Biochemist: The target is a cytosine-specific methyltransferase from unclassified Richelia, possibly just one domain of it.

Target sequence: MTKKRFSISLFSGIAGLDSGLHKAGFYPLFCAEIDTNARATLKRWLSEQGIKNVVADNVTQIDPHNLRRELGLSKGELDLLCGGPPCQSFSLIGKRGSLVDERGLLLFQMVRYAQAFMPKVVLLEQVKGLLSAPCLNNIKGGVLKNLVYSFQELGYTVSYEVLRAADFGVPQIRDRLFLVASKGGKFSFPQATHFPATVTELPGTFLISYSIFIKLFMMQ

Starting minibinder: MSEELREAIEEAVEETLEAMEEAFEEQEGEEYADLFTQIGYAIIYLMLLDDMLAAGEALGITDEEAITEQVDEIFDRALERVRRRRRRRR

This is the structural model for those sequences.
């Protein structure tokens, strides 16, 4: 019995993460995506799923406290705040002269919204480069450390992991970093060593099936 | 033949979804065990989708909607099987 859940989605892109969340039982009450083309694709997906919600463009121009009240939510009632901020959201390139605190980076909008909603869980998806991104005083990985600390200041337990698709039986060309901040304890990520034996023990056809998949799937 | 490949991927996804569910069986508090499981399902979906799209891009395949439709079909079938088994276990 999967409980119906409510989410808020920032930096929604073309709804990749939101699509998985919706299949898993999350209804997105609000989405924001600044890129016009991505937002059009997002709106089409929402319509196809029969989702009625609000779609905005710029997360920085919205007071998240007002948004929470307009949605009829008390602090702590939201199940999930999710987002996949672009890699520029944690880069200091061109920004050192205009920032006094790295919390002015777009990535930290996730913290700003979390403070307003106090969701049960925050899910953040990012590129692996966040692991090494320097903060304003040039500490390697300082942005991620400050992000983790910011969620901890709000009372969250924070976990993060780089996940690779090869660990799940399909070819992976790139890695992703997932961060989970939770009021209810530590989130456990799937580990490479927990890949199901039947998938890893398929004759080389599953890895070769990547080539066969492309041949059968794309050349039909 | 594409059905055989699709079914193999579907089984792998199903097993991964079950492994995710098992990882949270020991989680204290039913509210967060279910919530974490649902989040885990979505992470698995995104990983599958992203990998299939990236594989297509690397091979010069431009029909991303077709890839996404296949991923959705695979994931939806696997998830439904996992949810049916969970309901029977009570």
């Amino acid at each position: 019995m999967t409980k119906k859940r409510f989410s808020i989605s920032l930096f929604s892109g073309i709804a990749g993460l939101d699509s998985g969340l919706h299949k898993a039982g999350f209804y997105p009450l609000f989405c924001a995506e600044i890129d016009t083309n991505a937002r059009a694709t997002l709106k089409r997906w929402l319509s196809e799923q029969g989702i009625k919600n609000v779609v905005a463009d710029n997360v920085t121009q919205i007071d998240p406290h007002n948004l929470r009240r307009e949605l009829g939510l008390s602090k702590g009632e939201l199940d999930l705040l999710c987002g996949g901020p672009p890699c520029q959201s944690f880069s200091l390139i061109g920004k050192r002269g205009s920032l006094v605190d790295e919390r002015g980076l777009l990535l930290f909008q996730m913290v700003r919204y979390a403070q307003a909603f106090m969701p049960k869980v925050v899910l953040l998806e990012q590129v692996k480069g966040l692991l090494s991104a320097p903060c304003l005083n040039n500490i390697k990985g300082g942005v991620l450390k400050n992000l983790v600390y910011s969620f901890q200041e709000l009372g969250y337990t924070v976990s993060y992991e780089v996940l690779r698709a090869a660990d799940f039986g399909v070819p992976q060309i790139r890695d992703r970093l997932f961060l989970v901040a939770s009021k209810g304890g530590k989130f456990s990520f799937p580990q490479a060593t927990h890949f199901p034996a039947t998938v890893t023990e398929l004759p080389g056809t599953f890895l070769i099936s990547y080539s066969i998949f492309i041949k059968l799937f794309m050349m039909q | 033949m594409s059905e055989e490949l699709r079914e193999a991927i579907e089984e792998a996804v199903e097993e991964t979804l079950e492994a995710m569910e098992e990882a949270f069986e020991e989680q204290e508090g039913e509210e967060y065990a279910d919530l974490f499981t649902q989040i885990g399902y979505a992470i698995i979906y995104l990983m599958l989708l992203d990998d299939m799209l990236a594989a297509g891009e690397a091979l010069g395949i431009t029909d991303e909607e077709a890839i996404t439709e296949q991923v959705d079909e695979i994931f939806d079938r696997a998830l439904e099987r996992v949810r049916r088994r969970r309901r029977r276990r009570r």

Structural biologist: All structures and binding outcomes here are computed, not measured.

Biochemist: What does the first mutant, Q38E/D51E, do?

Structural biologist: The modelled interface improves. Both edits sit in binder helix 2. Glu38 trades glutamine's hydrogen bonds for a salt bridge with the target's Arg5. Asp51 only grazed the target's Ala165, whereas the longer Glu51 hydrogen-bonds to the loop backbone at Phe206, Leu207 and Ile208. Either edit could be responsible, and this mutant becomes the parent.

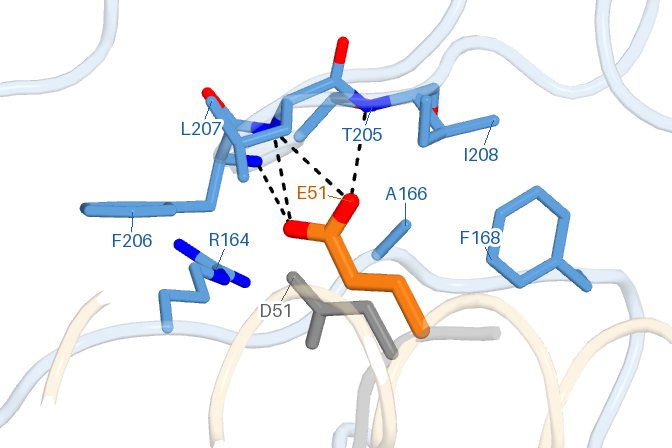
D51E near the target's Phe206, Leu207 and Ile208, with the old side chain gray, the new one orange and target residues blue. The close-ups each come from a single predicted structure, whose polar contacts are dashed; some don't hold up in repeat predictions, and the text doesn't count them.

Biochemist: And E38V/I43T/E57D, all in helix 2?

Structural biologist: The modelled interface deteriorates sharply. Val38 and Asp57 lose the salt bridges to the target's Arg5 and Arg174, respectively. Ile43 touched the target's Phe178, Phe187, Phe189 and Pro190, but the smaller, polar threonine keeps only Phe178. Charge pairing and hydrophobic contact suffer together.

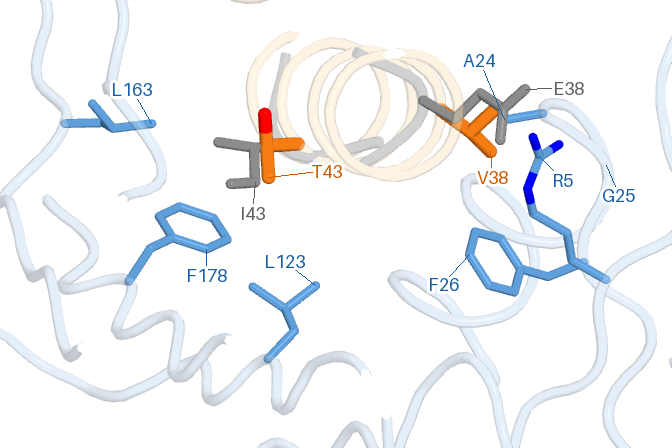
I43T and E38V with the target's Arg5, Phe26 and Phe178.

Biochemist: How about F24L/E38W/E51L?

Structural biologist: That is predicted to weaken binding. Leu24, in helix 1, still meets the target's Phe187 and Ser188. Trp38 lies against the target's Arg5 without a salt bridge, and Leu51's side chain cannot hydrogen-bond to the loop. Those polar losses are the likelier cause.

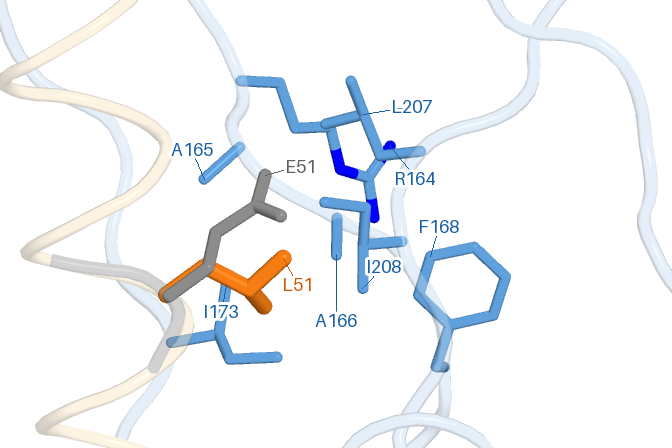
E51L beside the target's Ala166, Leu207 and Ile208.

Biochemist: What happens with E15M/Y45F/L48P?

Structural biologist: The modelled interaction gets much weaker. Position 15 had little contact to lose. Phe45 gives up tyrosine's contact with the target's Ser19, Pro48 loses leucine's with Leu207, and the binder shifts. Proline may distort helix 2, though its effect isn't isolated.

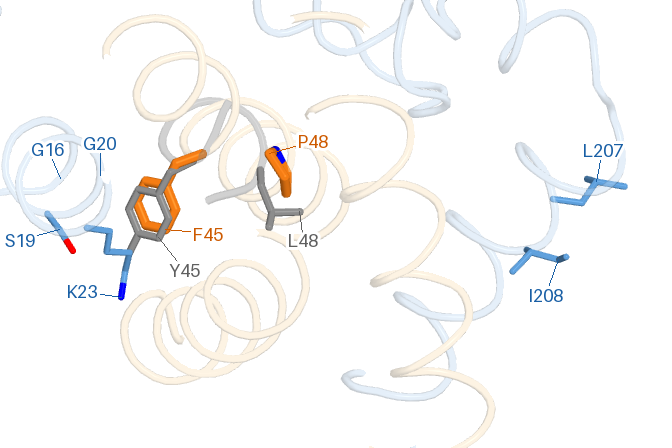
Y45F and L48P with the target's Ser19, Lys23 and Leu207.

Biochemist: And E51N/M52F?

Structural biologist: Predicted binding is about the same, so the parent stays. Asn51 loses the hydrogen bonds to the target's loop, while Phe52 keeps the target's Phe213 and Phe217 but drops Ile208 and Leu216. The binder also repositions. The contacts don't explain the tie, but it suggests Glu51 isn't indispensable.

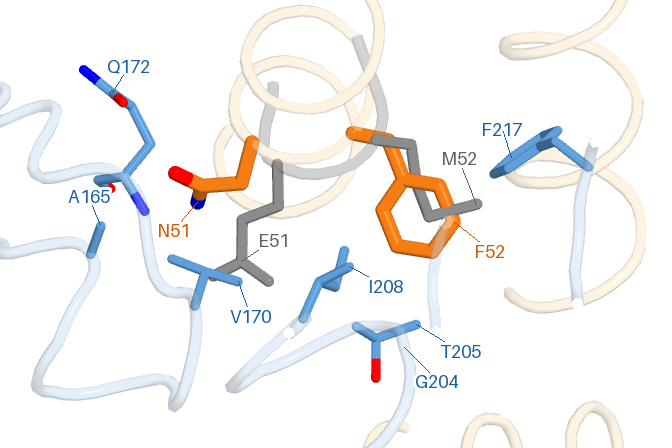
E51N and M52F near the target's Ala165, Ile208 and Phe217.

Biochemist: What about F36L/A42L, both in helix 2?

Structural biologist: They are expected to reduce affinity greatly. Phe36 spanned the target's Val121, Ser182 and Gly185 through Phe187; leucine retains only Phe187. Leu42 adds the target's Leu123, but neighbouring binder residues lose contacts, suggesting that it crowds the spot where alanine fits against Gly20 and Leu21.

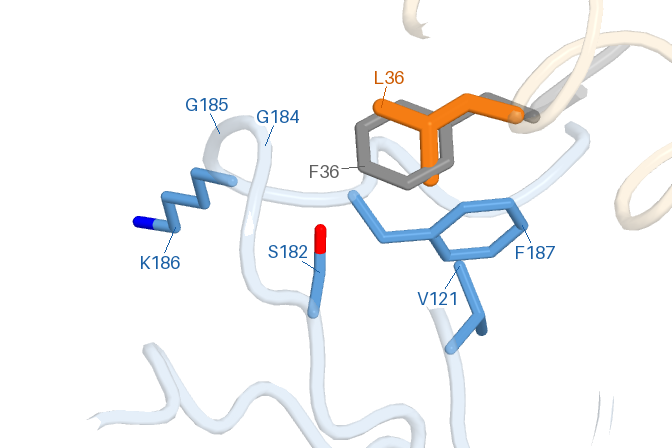
F36L with the target's Val121, Ser182 and Phe187.

Biochemist: Next is L5S/I44V/D76F, an edit in each helix.

Structural biologist: The modelled interface deteriorates. Ser5 only brushes the target's Ile212, Lys215 and Leu216, where leucine nestled. The shorter Val44 no longer reaches the target's Pro190, and Phe76 forfeits the salt bridge to Lys23. Any of these could contribute.

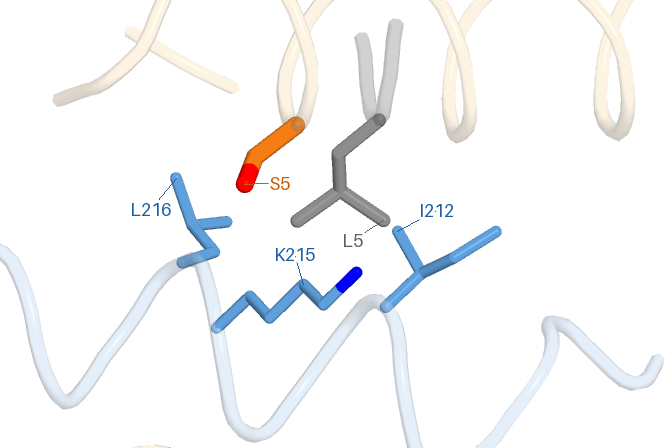
L5S beside the target's Ile212, Lys215 and Leu216.

Biochemist: How does I39F/Y45T fare?

Structural biologist: It is predicted to weaken binding severely, and no reliable placement emerges, so the new contacts are unknown. Ile39 sat among the target's Phe26, Leu80, Val121, Leu123 and Phe187, while Tyr45 covered Ser19, Gly20 and Lys23. Perhaps phenylalanine overfills its pocket, or threonine covers too little.

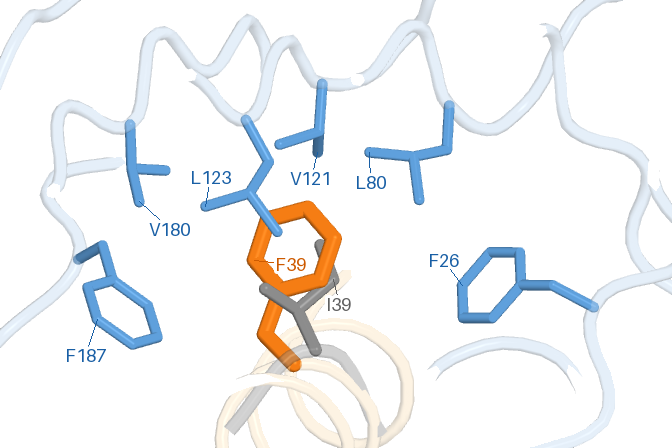
I39F with the target's Phe26, Leu80, Val121, Leu123 and Phe187.

Biochemist: And Y45H/F75Q/D76W?

Structural biologist: The modelled interaction gets far weaker. His45 keeps only the target's Gly20. In helix 3, Gln75 loses phenylalanine's contact with the target's Lys23, and Trp76 cannot replace aspartate's salt bridge. Stripping that lysine of both aromatic cover and an opposite charge probably matters.

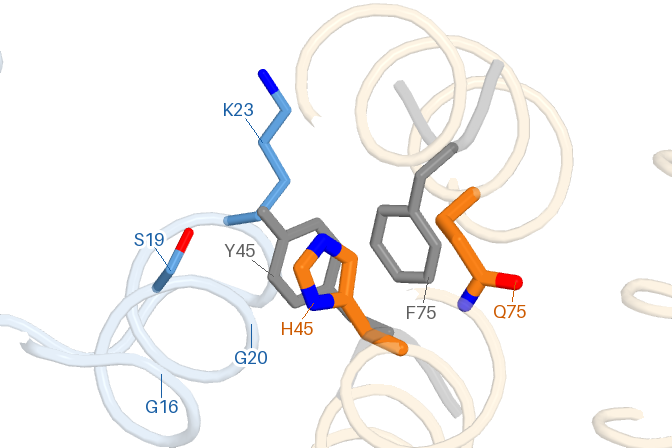
Y45H and F75Q near the target's Gly20 and Lys23.

Biochemist: What comes of F24L/L46M?

Structural biologist: The pair is expected to reduce affinity. Leu24 again keeps its partners. In helix 2, Met46 retains the target's Leu17 and Phe178 but exchanges Gly16 and Arg176 for Glu125, and the binder moves. Branched leucine may fit better, although F24L could share the blame.

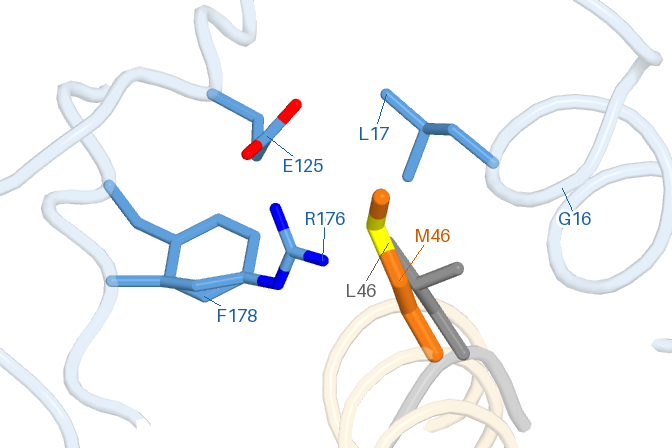
L46M among the target's Leu17, Glu125, Arg176 and Phe178.

Biochemist: And I67W/F75D, in helix 3?

Structural biologist: The modelled interface deteriorates markedly. Trp67 touches the target's Leu216 instead of Phe217, and the binder shifts. Asp75 gains a salt bridge with the target's Lys23, but the binder's Asp72 and Asp76 already paired with it in the parent. Another acid may be worth less than a ring against the lysine's hydrocarbon chain.

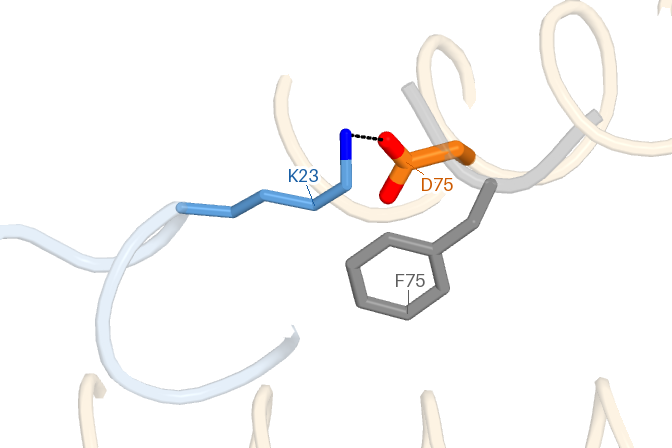
F75D beside the target's Lys23.

Biochemist: What does F36Y/D76E do?

Structural biologist: The modelled interface is essentially unchanged, and the parent stands. Tyr36 keeps most of phenylalanine's contacts and hydrogen-bonds to the target's Ser182 and Gly185 backbone. Glu76 preserves the salt bridge with the target's Lys23. Both seem tolerated, with losses elsewhere perhaps offsetting the new bonds.

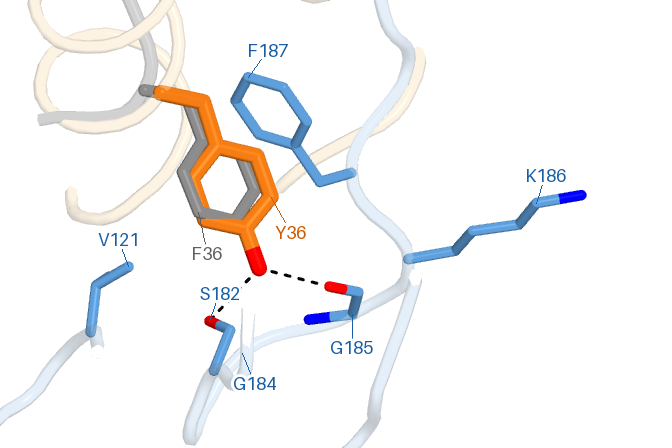
F36Y near the target's Ser182, Gly185 and Phe187.

Biochemist: How about E31R/I43W/M52N?

Structural biologist: These edits are predicted to weaken binding. Arg31, early in helix 2, reverses a charge and loses the salt bridge to the target's Lys120. Polar Asn52 abandons methionine's hydrophobic contacts. Trp43 reaches more target residues, including Leu123, Leu163 and Val180, but the binder shifts and its Ile39 loses contacts, possibly through crowding.

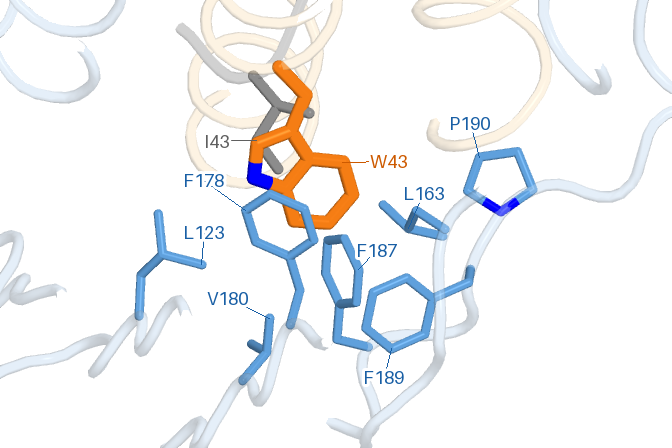
I43W among the target's Leu123, Leu163, Phe178 and Phe187.

Biochemist: And I39T/A55S/D72E?

Structural biologist: The modelled interaction weakens greatly. Thr39 keeps only the target's Phe187 from isoleucine's pocket. Ser55 leaves the target's Phe168 and Phe213 for Ile214, and Glu72 touches Lys23 without a salt bridge. A small polar residue in that greasy pocket is a plausible culprit.

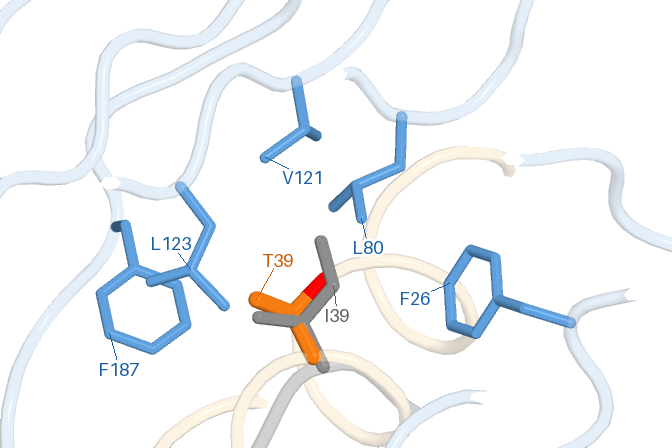
I39T with the target's Phe26, Val121, Leu123 and Phe187.

Biochemist: What happens with M20Q/E31D/F36H?

Structural biologist: It is expected to enhance affinity. Gln20, in helix 1, loses the target's Phe187 but keeps Pro190 and hydrogen-bonds to the Ser188 backbone. Asp31 forms salt bridges with the target's Lys3, Arg5 and Lys120, where the parent's Glu31 paired only with Lys120 and lay near the like-charged Asp79. His36 keeps a ring against the target's Phe187 and hydrogen-bonds to Ser182. Better polar matching probably helps, though no single edit can be credited. This is the new parent.

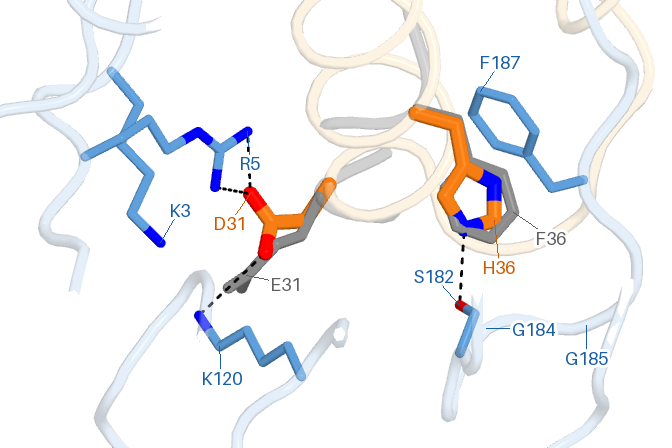
F36H and E31D with the target's Lys3, Arg5, Lys120, Ser182 and Phe187.

Biochemist: And L35I/G40M, in helix 2?

Structural biologist: The modelled interface deteriorates. Ile35 loses leucine's contact with the target's Phe26. Met40 lies against the target's Phe187, Phe189 and Pro190, which glycine hardly approached, but the binder's Gln20 and Gln27 lose hydrogen bonds to the Ser188 and Gly184 backbone. The added bulk may push that loop away.

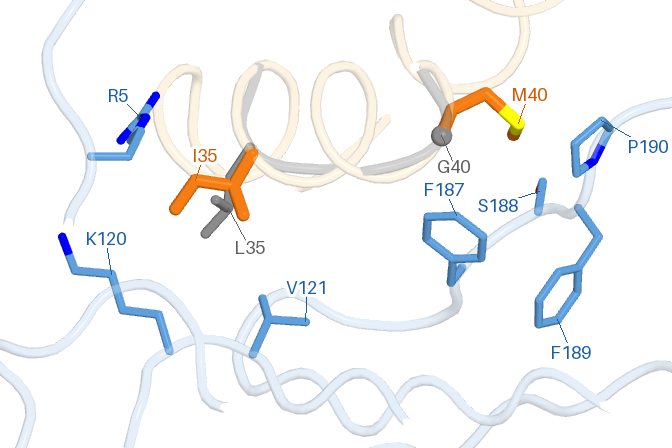
L35I and G40M near the target's Val121, Phe187 and Pro190.

Biochemist: What about D34N/I39M/A42K?

Structural biologist: That is predicted to weaken binding substantially. Position 34 only skims the target's Arg5 either way. Met39 loses the target's Phe26, Lys42 loses Gly20, and the binder shifts. As with leucine, position 42 may lack room, and lysine also brings a charge against the target's nonpolar Leu21.

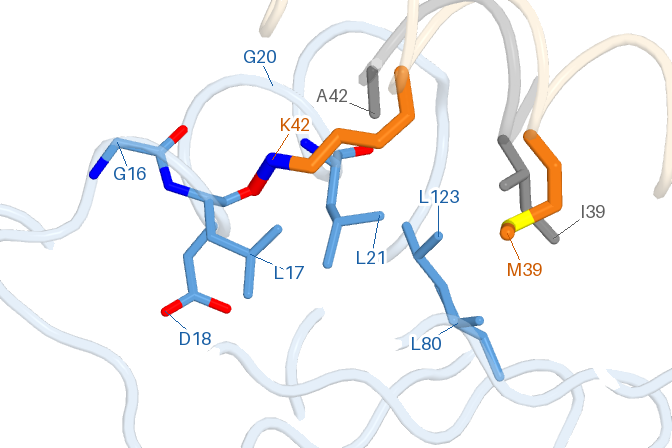
I39M and A42K with the target's Gly20, Leu21, Leu80 and Leu123.

Biochemist: And Y32H/L48K/E51R?

Structural biologist: The modelled interaction gets much weaker. His32 keeps the target's Gly184 but loses Lys120 and Lys183. Lys48 leaves the target's Leu207, Arg51 makes no lasting contact, and the binder is displaced. Positive charges seem ill suited to a loop offering hydrophobic side chains and backbone NH groups.

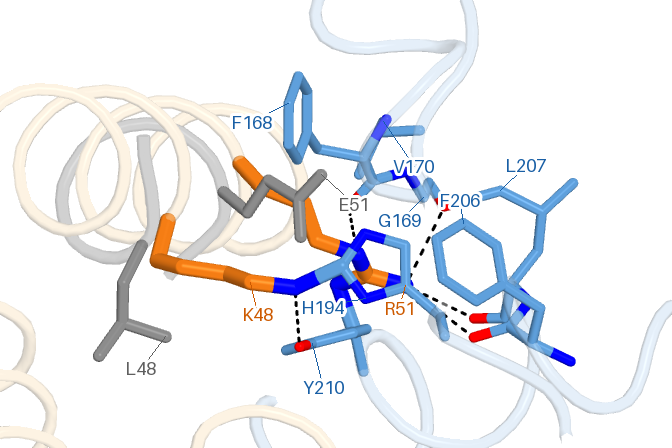
E51R and L48K near the target's Phe206 and Leu207.

Biochemist: Which design comes out best overall?

Structural biologist: The one carrying Q38E/D51E and M20Q/E31D/F36H. It is predicted to bind more strongly than the start, with a confidently modelled interface.

Final sequence: MSEELREAIEEAVEETLEAQEEAFEEQEGEDYADLHTEIGYAIIYLMLLDEMLAAGEALGITDEEAITEQVDEIFDRALERVRRRRRRRR

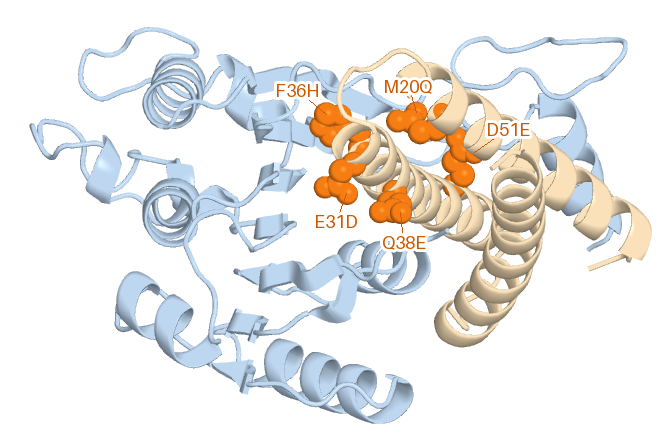
The final complex, with the target pale blue, the binder pale orange and side chains that differ from the start as orange spheres.

Biochemist: So what does this target want from a binder?

Structural biologist: With the caveat that edits always came in groups, the predictions favor a closely fitted hydrophobic face on helix 2. Binder Leu35, Ile39, Ile43 and Leu46 cover the target surface running from Phe26 and Val121 to Phe178 and Phe187, and Leu48 meets Leu207. Binder positions 40 and 42 seem best kept small, while 36 suits a ring, whether Phe, Tyr or His.

Around that core, they favor acids at binder positions 31 and 38 for the target's Lys3, Arg5 and Lys120, and at 50 and 57 for Arg176 and Arg174. Binder Gln20 and Glu51 hydrogen-bond to target backbone, although Asn51 was tolerated alongside Phe52. The target's Lys23 suits aromatic binder residues at 45 and 75, with acids at 72 and 76.

They disfavor threonine at binder positions 39 or 43, extra bulk in the core, proline within helix 2, and positive charges at 31, 42, 48 or 51.